# Edits to a minibinder against a Neolewinella agarilytica protein

The target is the Por secretion system C-terminal sorting domain-containing protein of Neolewinella agarilytica, or possibly one domain of it.

Target sequence: MVNINFTAEASGEAVLSLTDMMGRTISQRSLQVTEGLQTQTVDLSNTASGAYLLRVNVDGRQMVKRIVRQ

Starting binder sequence: SEEEFLEFSLELALVLLFEAGLENIEEAFKEFEEYRKKLASEEDVKRLFEAALEVAQEYKEKGELSKIFQEDGVVVPKEVLKLFIKKYKKKKGQ

Here is the predicted structure of the unmutated complex.
Amino acid sequence: MVNINFTAEASGEAVLSLTDMMGRTISQRSLQVTEGLQTQTVDLSNTASGAYLLRVNVDGRQMVKRIVRQ
Amino acid sequence: SEEEFLEFSLELALVLLFEAGLENIEEAFKEFEEYRKKLASEEDVKRLFEAALEVAQEYKEKGELSKIFQEDGVVVPKEVLKLFIKKYKKKKGQ
């Protein structure tokens, strides 16, 4: 489990997707968020060790960060 | 699709530049090359990275880098992606 923070600029649907470094989607989930700082968890228990990109999209605004699994 | 490939390439390059810092371009490029070299030619890998770097530098020169490099990650608005694609296609057409 990894905690992530992001700021939603408006209420809406957030889509969290985890990709490998080739750009392949490994997992994806949706949730409703409100404007402001959001804290979510990402479950990496079924992934191989290495680097991944987490994409967070809220109403077309995309935030991206690198996550490393031991 | 081509747009999805370009968008991911931009996102990866900007994340690596964000983590390394714009003073450490060589480090960011080496990692970018390792991730992309199986998916693109050596020339295209360089073009993709250079286009992304130019976008980040342009925003820095305008004092707007904080719109992309934020505390908790890299933000890629649609206008940033459009600028990246424009710069990449110009390099490919030269």

All structures and outcomes here are computed predictions, and none has been tested by experiment.

## Q70→E

Binding after Q70→E is predicted to be about the same. In this binder loop, glutamine only grazes target R61, whereas glutamate forms a salt bridge with it. The charges match, but an exposed ion pair may do little more than repay the cost of shedding water. The starting design is retained.

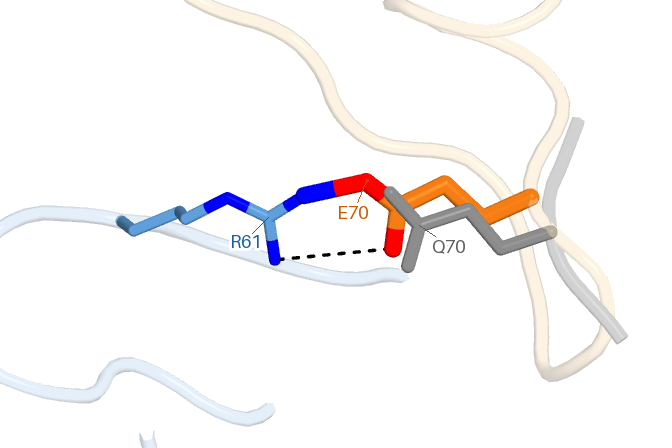
Q70→E beside target R61, with the old side chain in gray, the new one in orange and target residues in blue. The close-ups each come from a single predicted structure, whose polar contacts are dashed; a bond that most other predictions lack is treated as absent in the text.

## Q70→E + G73→V

This variant has higher predicted affinity than the starting design. E70 again pairs with target R61. In the same loop, G73 hardly reaches target M63 and V64, while valine nestles against target I4, F6 and M63. Binder D72 also gains hydrogen bonds to target N5 and contact with target K65.

Since Q70→E alone changes little, valine probably supplies the improvement, by covering a hydrophobic patch and steadying the loop. Both edits are carried forward.

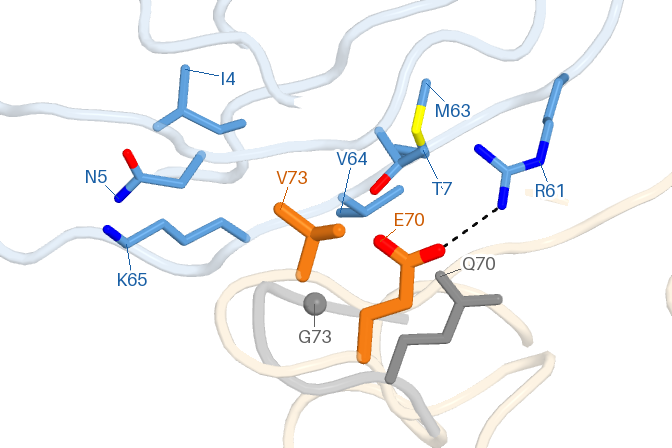
Q70→E and G73→V with target I4, N5, T7, R61, M63, V64 and K65.

## V73→T

V73→T is predicted to reduce affinity. Threonine is shaped like valine but replaces a methyl group with a hydroxyl. It leaves target I4, F6 and M63 for target K65, and binder D72 loses its hydrogen bonds to target N5. The patch appears to prefer a fully nonpolar partner, and V73 stays.

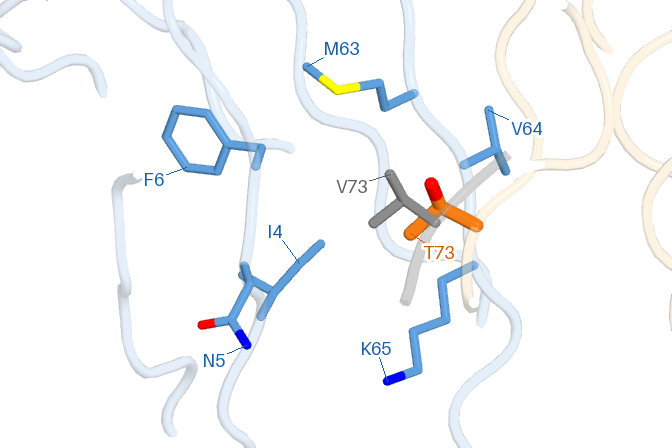
V73→T with target I4, N5, F6, M63, V64 and K65.

## D72→K

In the best design so far, D72→K appears unfavorable to predicted binding. The loop aspartate hydrogen-bonds to the backbone and side chain of target N5 and forms a salt bridge with target K65. Lysine keeps only a glancing contact with K65, whose charge it shares, and binder V73 slips off target I4 and F6. Positions 72 and 73 thus seem to support each other. D72 is kept.

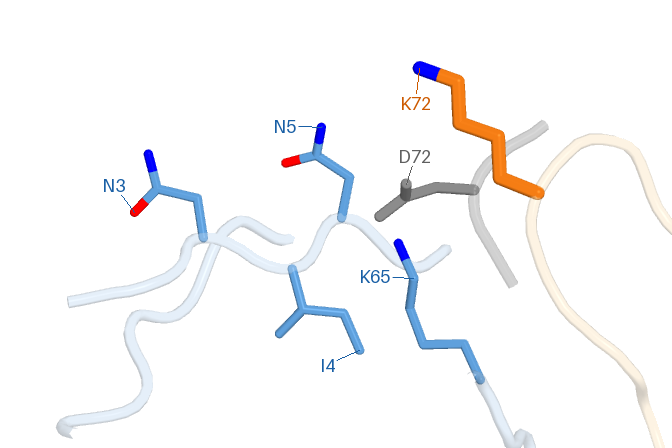
D72→K with target N3, I4, N5 and K65.

## Y35→H + D72→V

Binding after Y35→H + D72→V is predicted to be much weaker. In the binder's second helix, histidine preserves the tyrosine's contact with target M21 but not its hydrogen bond to target R66. V72 merely brushes target N5 and K65, and binder V73 again leaves target I4 and F6.

The loss cannot be divided between the edits, although the recurring loop disruption suggests that the aspartate's polar bonds matter. Neither edit is kept.

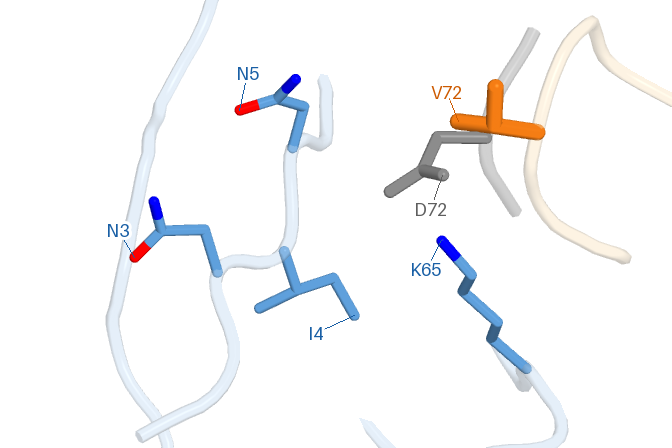
D72→V with target N3, I4, N5 and K65.

## V15→F

Variant V15→F has far lower predicted affinity than the best design so far. Valine, in the first helix, rests against target V64 and R66. Phenylalanine touches both and adds target K65, but binder E19 no longer lies against target R66, and binder D72 loses its bond to the backbone of target N5. The ring probably crowds a site suited to a small nonpolar group, so V15 remains.

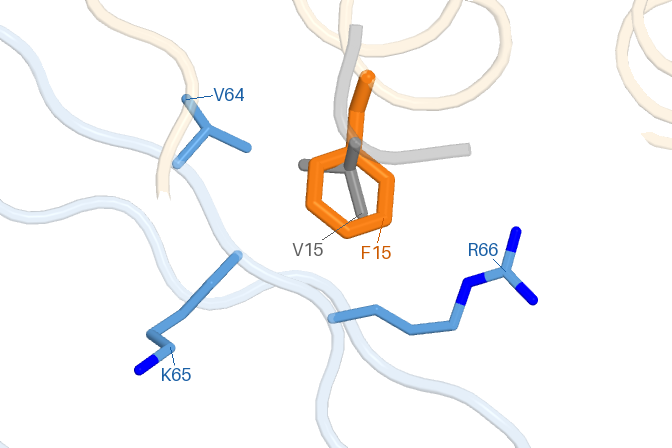
V15→F with target V64, K65 and R66.

## N24→D

The prediction for N24→D is enhanced affinity. Neither residue at this binder loop position holds a lasting contact with the target. Elsewhere, binder Y35 gains contact with target A51, and binder E70 hydrogen-bonds to the backbone of target T7. Any effect is presumably indirect, as the local contacts do not explain it. D24 joins the best design so far.

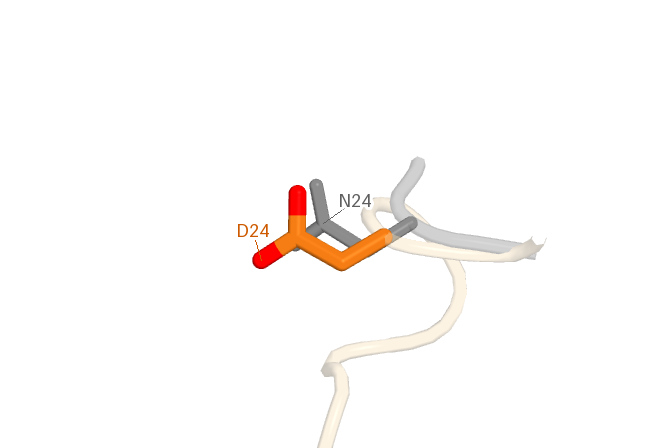
N24→D, with no target residue close enough to be drawn.

## Q57→K

Q57→K seems inconsequential for predicted binding. The position lies in the binder's third helix, and neither glutamine nor lysine engages the target, so the added charge has no partner there. The edit is not adopted.

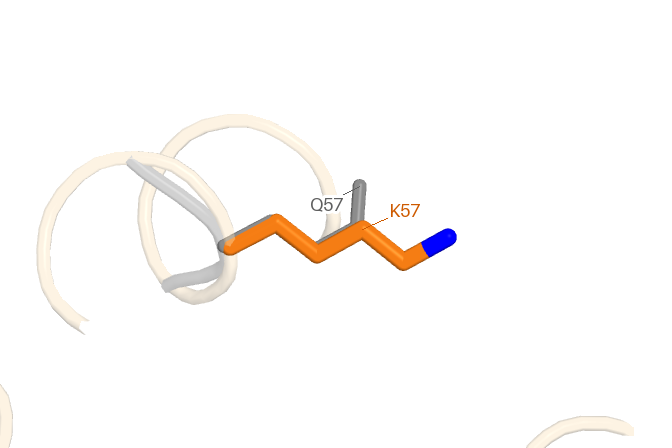
Q57→K, with no target residue near enough to show.

## E70→Q + V73→M

Binding after E70→Q + V73→M is expected to be weaker. Glutamine gives up the salt bridge to target R61 and the hydrogen bond to the backbone of target T7. Methionine keeps target M63 and V64, but exchanges target I4 and F6 for V56 and K65.

Either edit could be responsible. The shift at position 73 nevertheless suggests that a compact shape matters alongside hydrophobicity. E70 and V73 are retained.

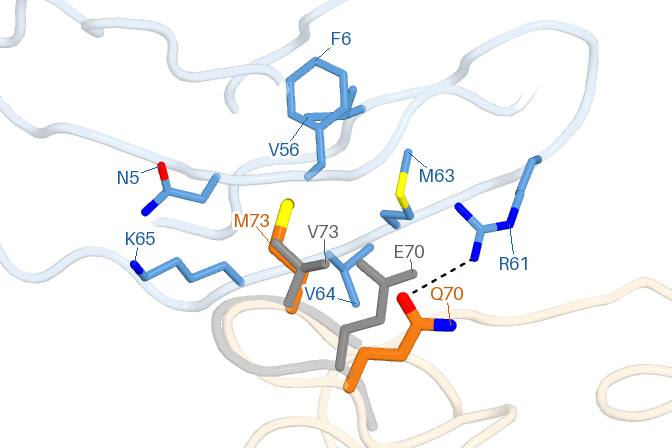
E70→Q and V73→M with target N5, F6, V56, R61, M63, V64 and K65.

## D72→G + V74→L

The predicted affinity of this variant is far below that of the best design so far. Glycine loses the aspartate's bonds to target N5 and K65. In the binder's strand, leucine preserves the backbone hydrogen bond to target V64 and adds side-chain contact with it. However, binder L12 parts from target M21 and L53, and binder V15 from target V64.

Loss of the aspartate fits the earlier variants at position 72, but the bulkier leucine may also displace the first helix. Both edits are discarded.

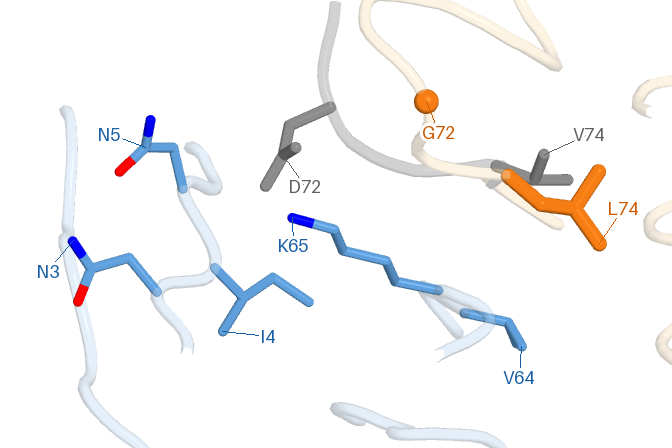
D72→G and V74→L with target N3, I4, N5, V64 and K65.

## E11→D + L39→A

Together, E11→D + L39→A are predicted to be affinity-neutral. In the first helix, aspartate reproduces the glutamate's salt bridge to target R55, hydrogen bond to target Q62 and contact with target V64. In the second helix, alanine loses the leucine's contact with target M22. That contact may be dispensable, unless the edits offset each other. Neither is carried forward.

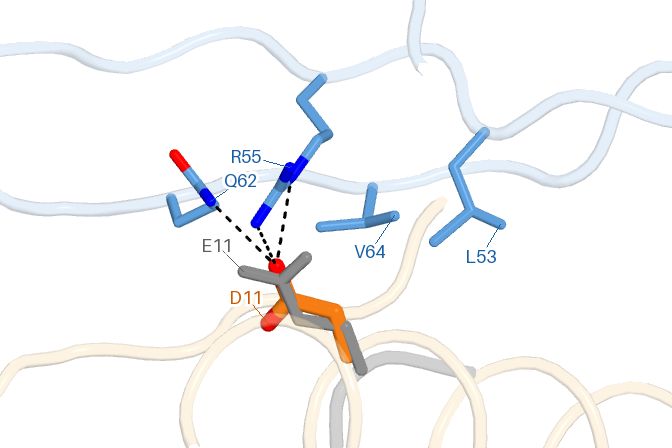
E11→D with target L53, R55, Q62 and V64.

## V15→Q + E70→S

Placed in the best design so far, V15→Q + E70→S appears strongly unfavorable to predicted binding. Glutamine keeps contact with target R66 but trades target V64 for K65. Serine loses the glutamate's bonds to target T7 and R61, and binder V73 lets go of target F6.

The edits are not tested separately, but glutamine, like phenylalanine, is larger than valine and may fit poorly at position 15. Neither is kept.

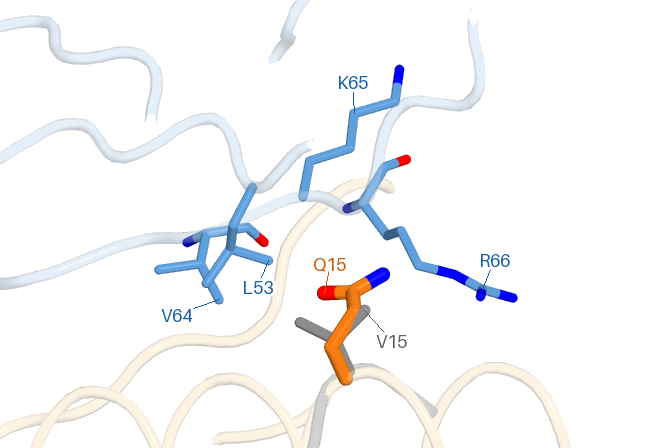
V15→Q with target L53, V64, K65 and R66.

## E11→D

Binding after E11→D alone is predicted to be essentially unchanged. The shorter acid still reaches target R55, Q62 and V64, so this site appears to accept either length. The result also suggests that L39→A costs little in the earlier pair. E11 stays.

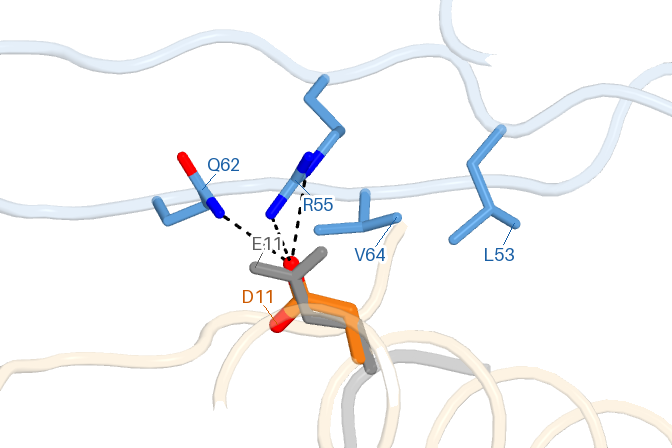
E11→D alone, with target L53, R55, Q62 and V64.

## L81→K

Variant L81→K has predicted affinity similar to the best design so far. This position in the fifth helix makes no sustained contact with the target as either leucine or lysine, which plausibly explains the tolerance. L81 is retained.

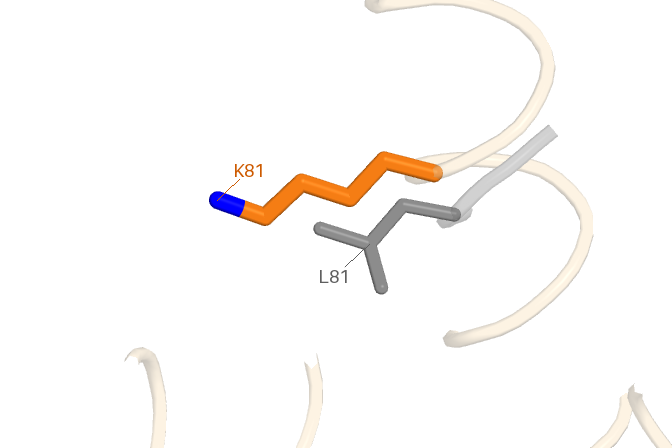
L81→K, with no target residue close enough to appear.

## L16→W

L16→W is computed to be neutral for affinity. Leucine in the first helix touches target R66, and tryptophan extends to target M21 as well. Meanwhile, binder L12 loses target M21 and L53, and binder E31 loses its salt bridge to target R66. The ring seems to redistribute contacts without net benefit and is not adopted.

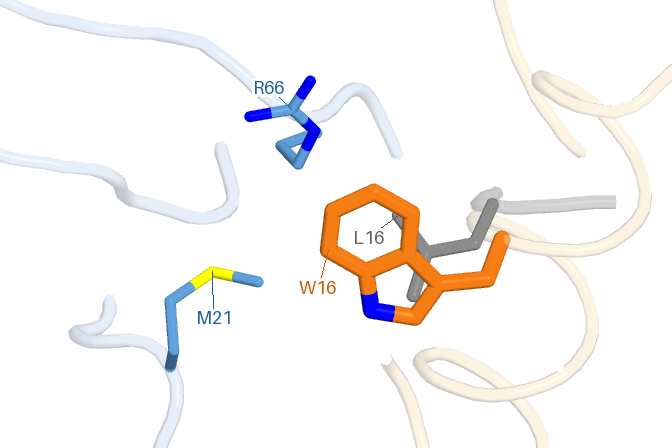
L16→W with target M21 and R66.

## P77→D

In the best design so far, P77→D appears favorable to predicted binding. Proline, just beyond the binder's strand, has no persistent target contact, whereas aspartate lies against target R61. Binder E70 also gains a hydrogen bond to the side chain of target T7. No salt bridge is modelled for D77, but negative charge near the arginine, or a less constrained backbone, may help. The edit is kept.

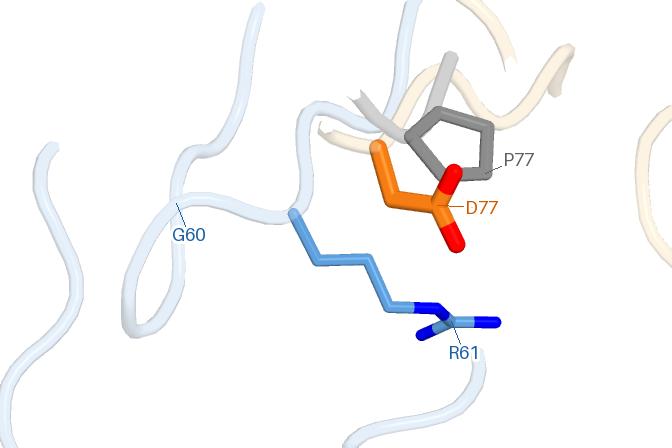
P77→D with target G60 and R61.

## The resulting design

The best design overall carries N24→D + Q70→E + G73→V + P77→D. It is predicted to bind far better than the starting design, with a confidently modelled interface.

Final binder sequence: SEEEFLEFSLELALVLLFEAGLEDIEEAFKEFEEYRKKLASEEDVKRLFEAALEVAQEYKEKGELSKIFEEDVVVVDKEVLKLFIKKYKKKKGQ

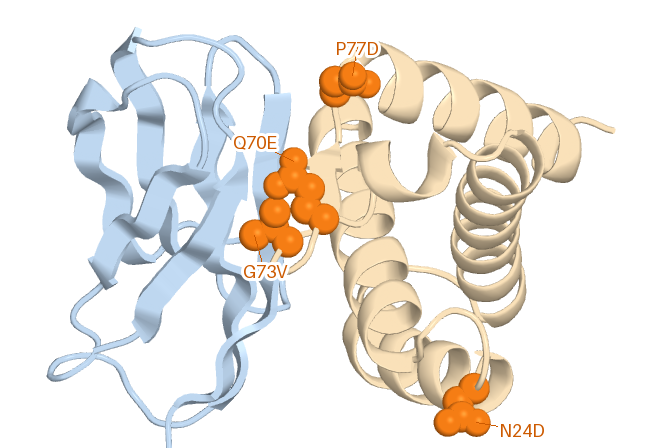
The whole final complex, with the target in pale blue, the binder in pale orange and the side chains that differ from the start as orange spheres.

## What this target wants from a binder

The predictions favor a binder strand whose backbone pairs with target V64 and Q62 through V74 and V76. The preceding loop does best with aspartate at 72, bonded to target N5 and K65, and a compact nonpolar valine at 73, against target I4, F6, M63 and V64. Acids at binder 70 and 77 suit the surroundings of target R61, though E70 alone gives no clear gain. Aspartate at binder 24 is also favored, without direct contact.

On the helices, binder F8 and L12 cover target M21 and L53, while a small hydrophobic residue at 15 fits against target V64 and R66. Either acid at binder 11 serves target R55. Binder E19, E31 and Y35 surround target R66, although their individual contributions are untested.

The predictions argue against removing the acid at 72, placing a polar or possibly a long side chain at 73, and enlarging position 15. They show no benefit from tryptophan at 16 or from lysine at the noncontacting positions 57 and 81.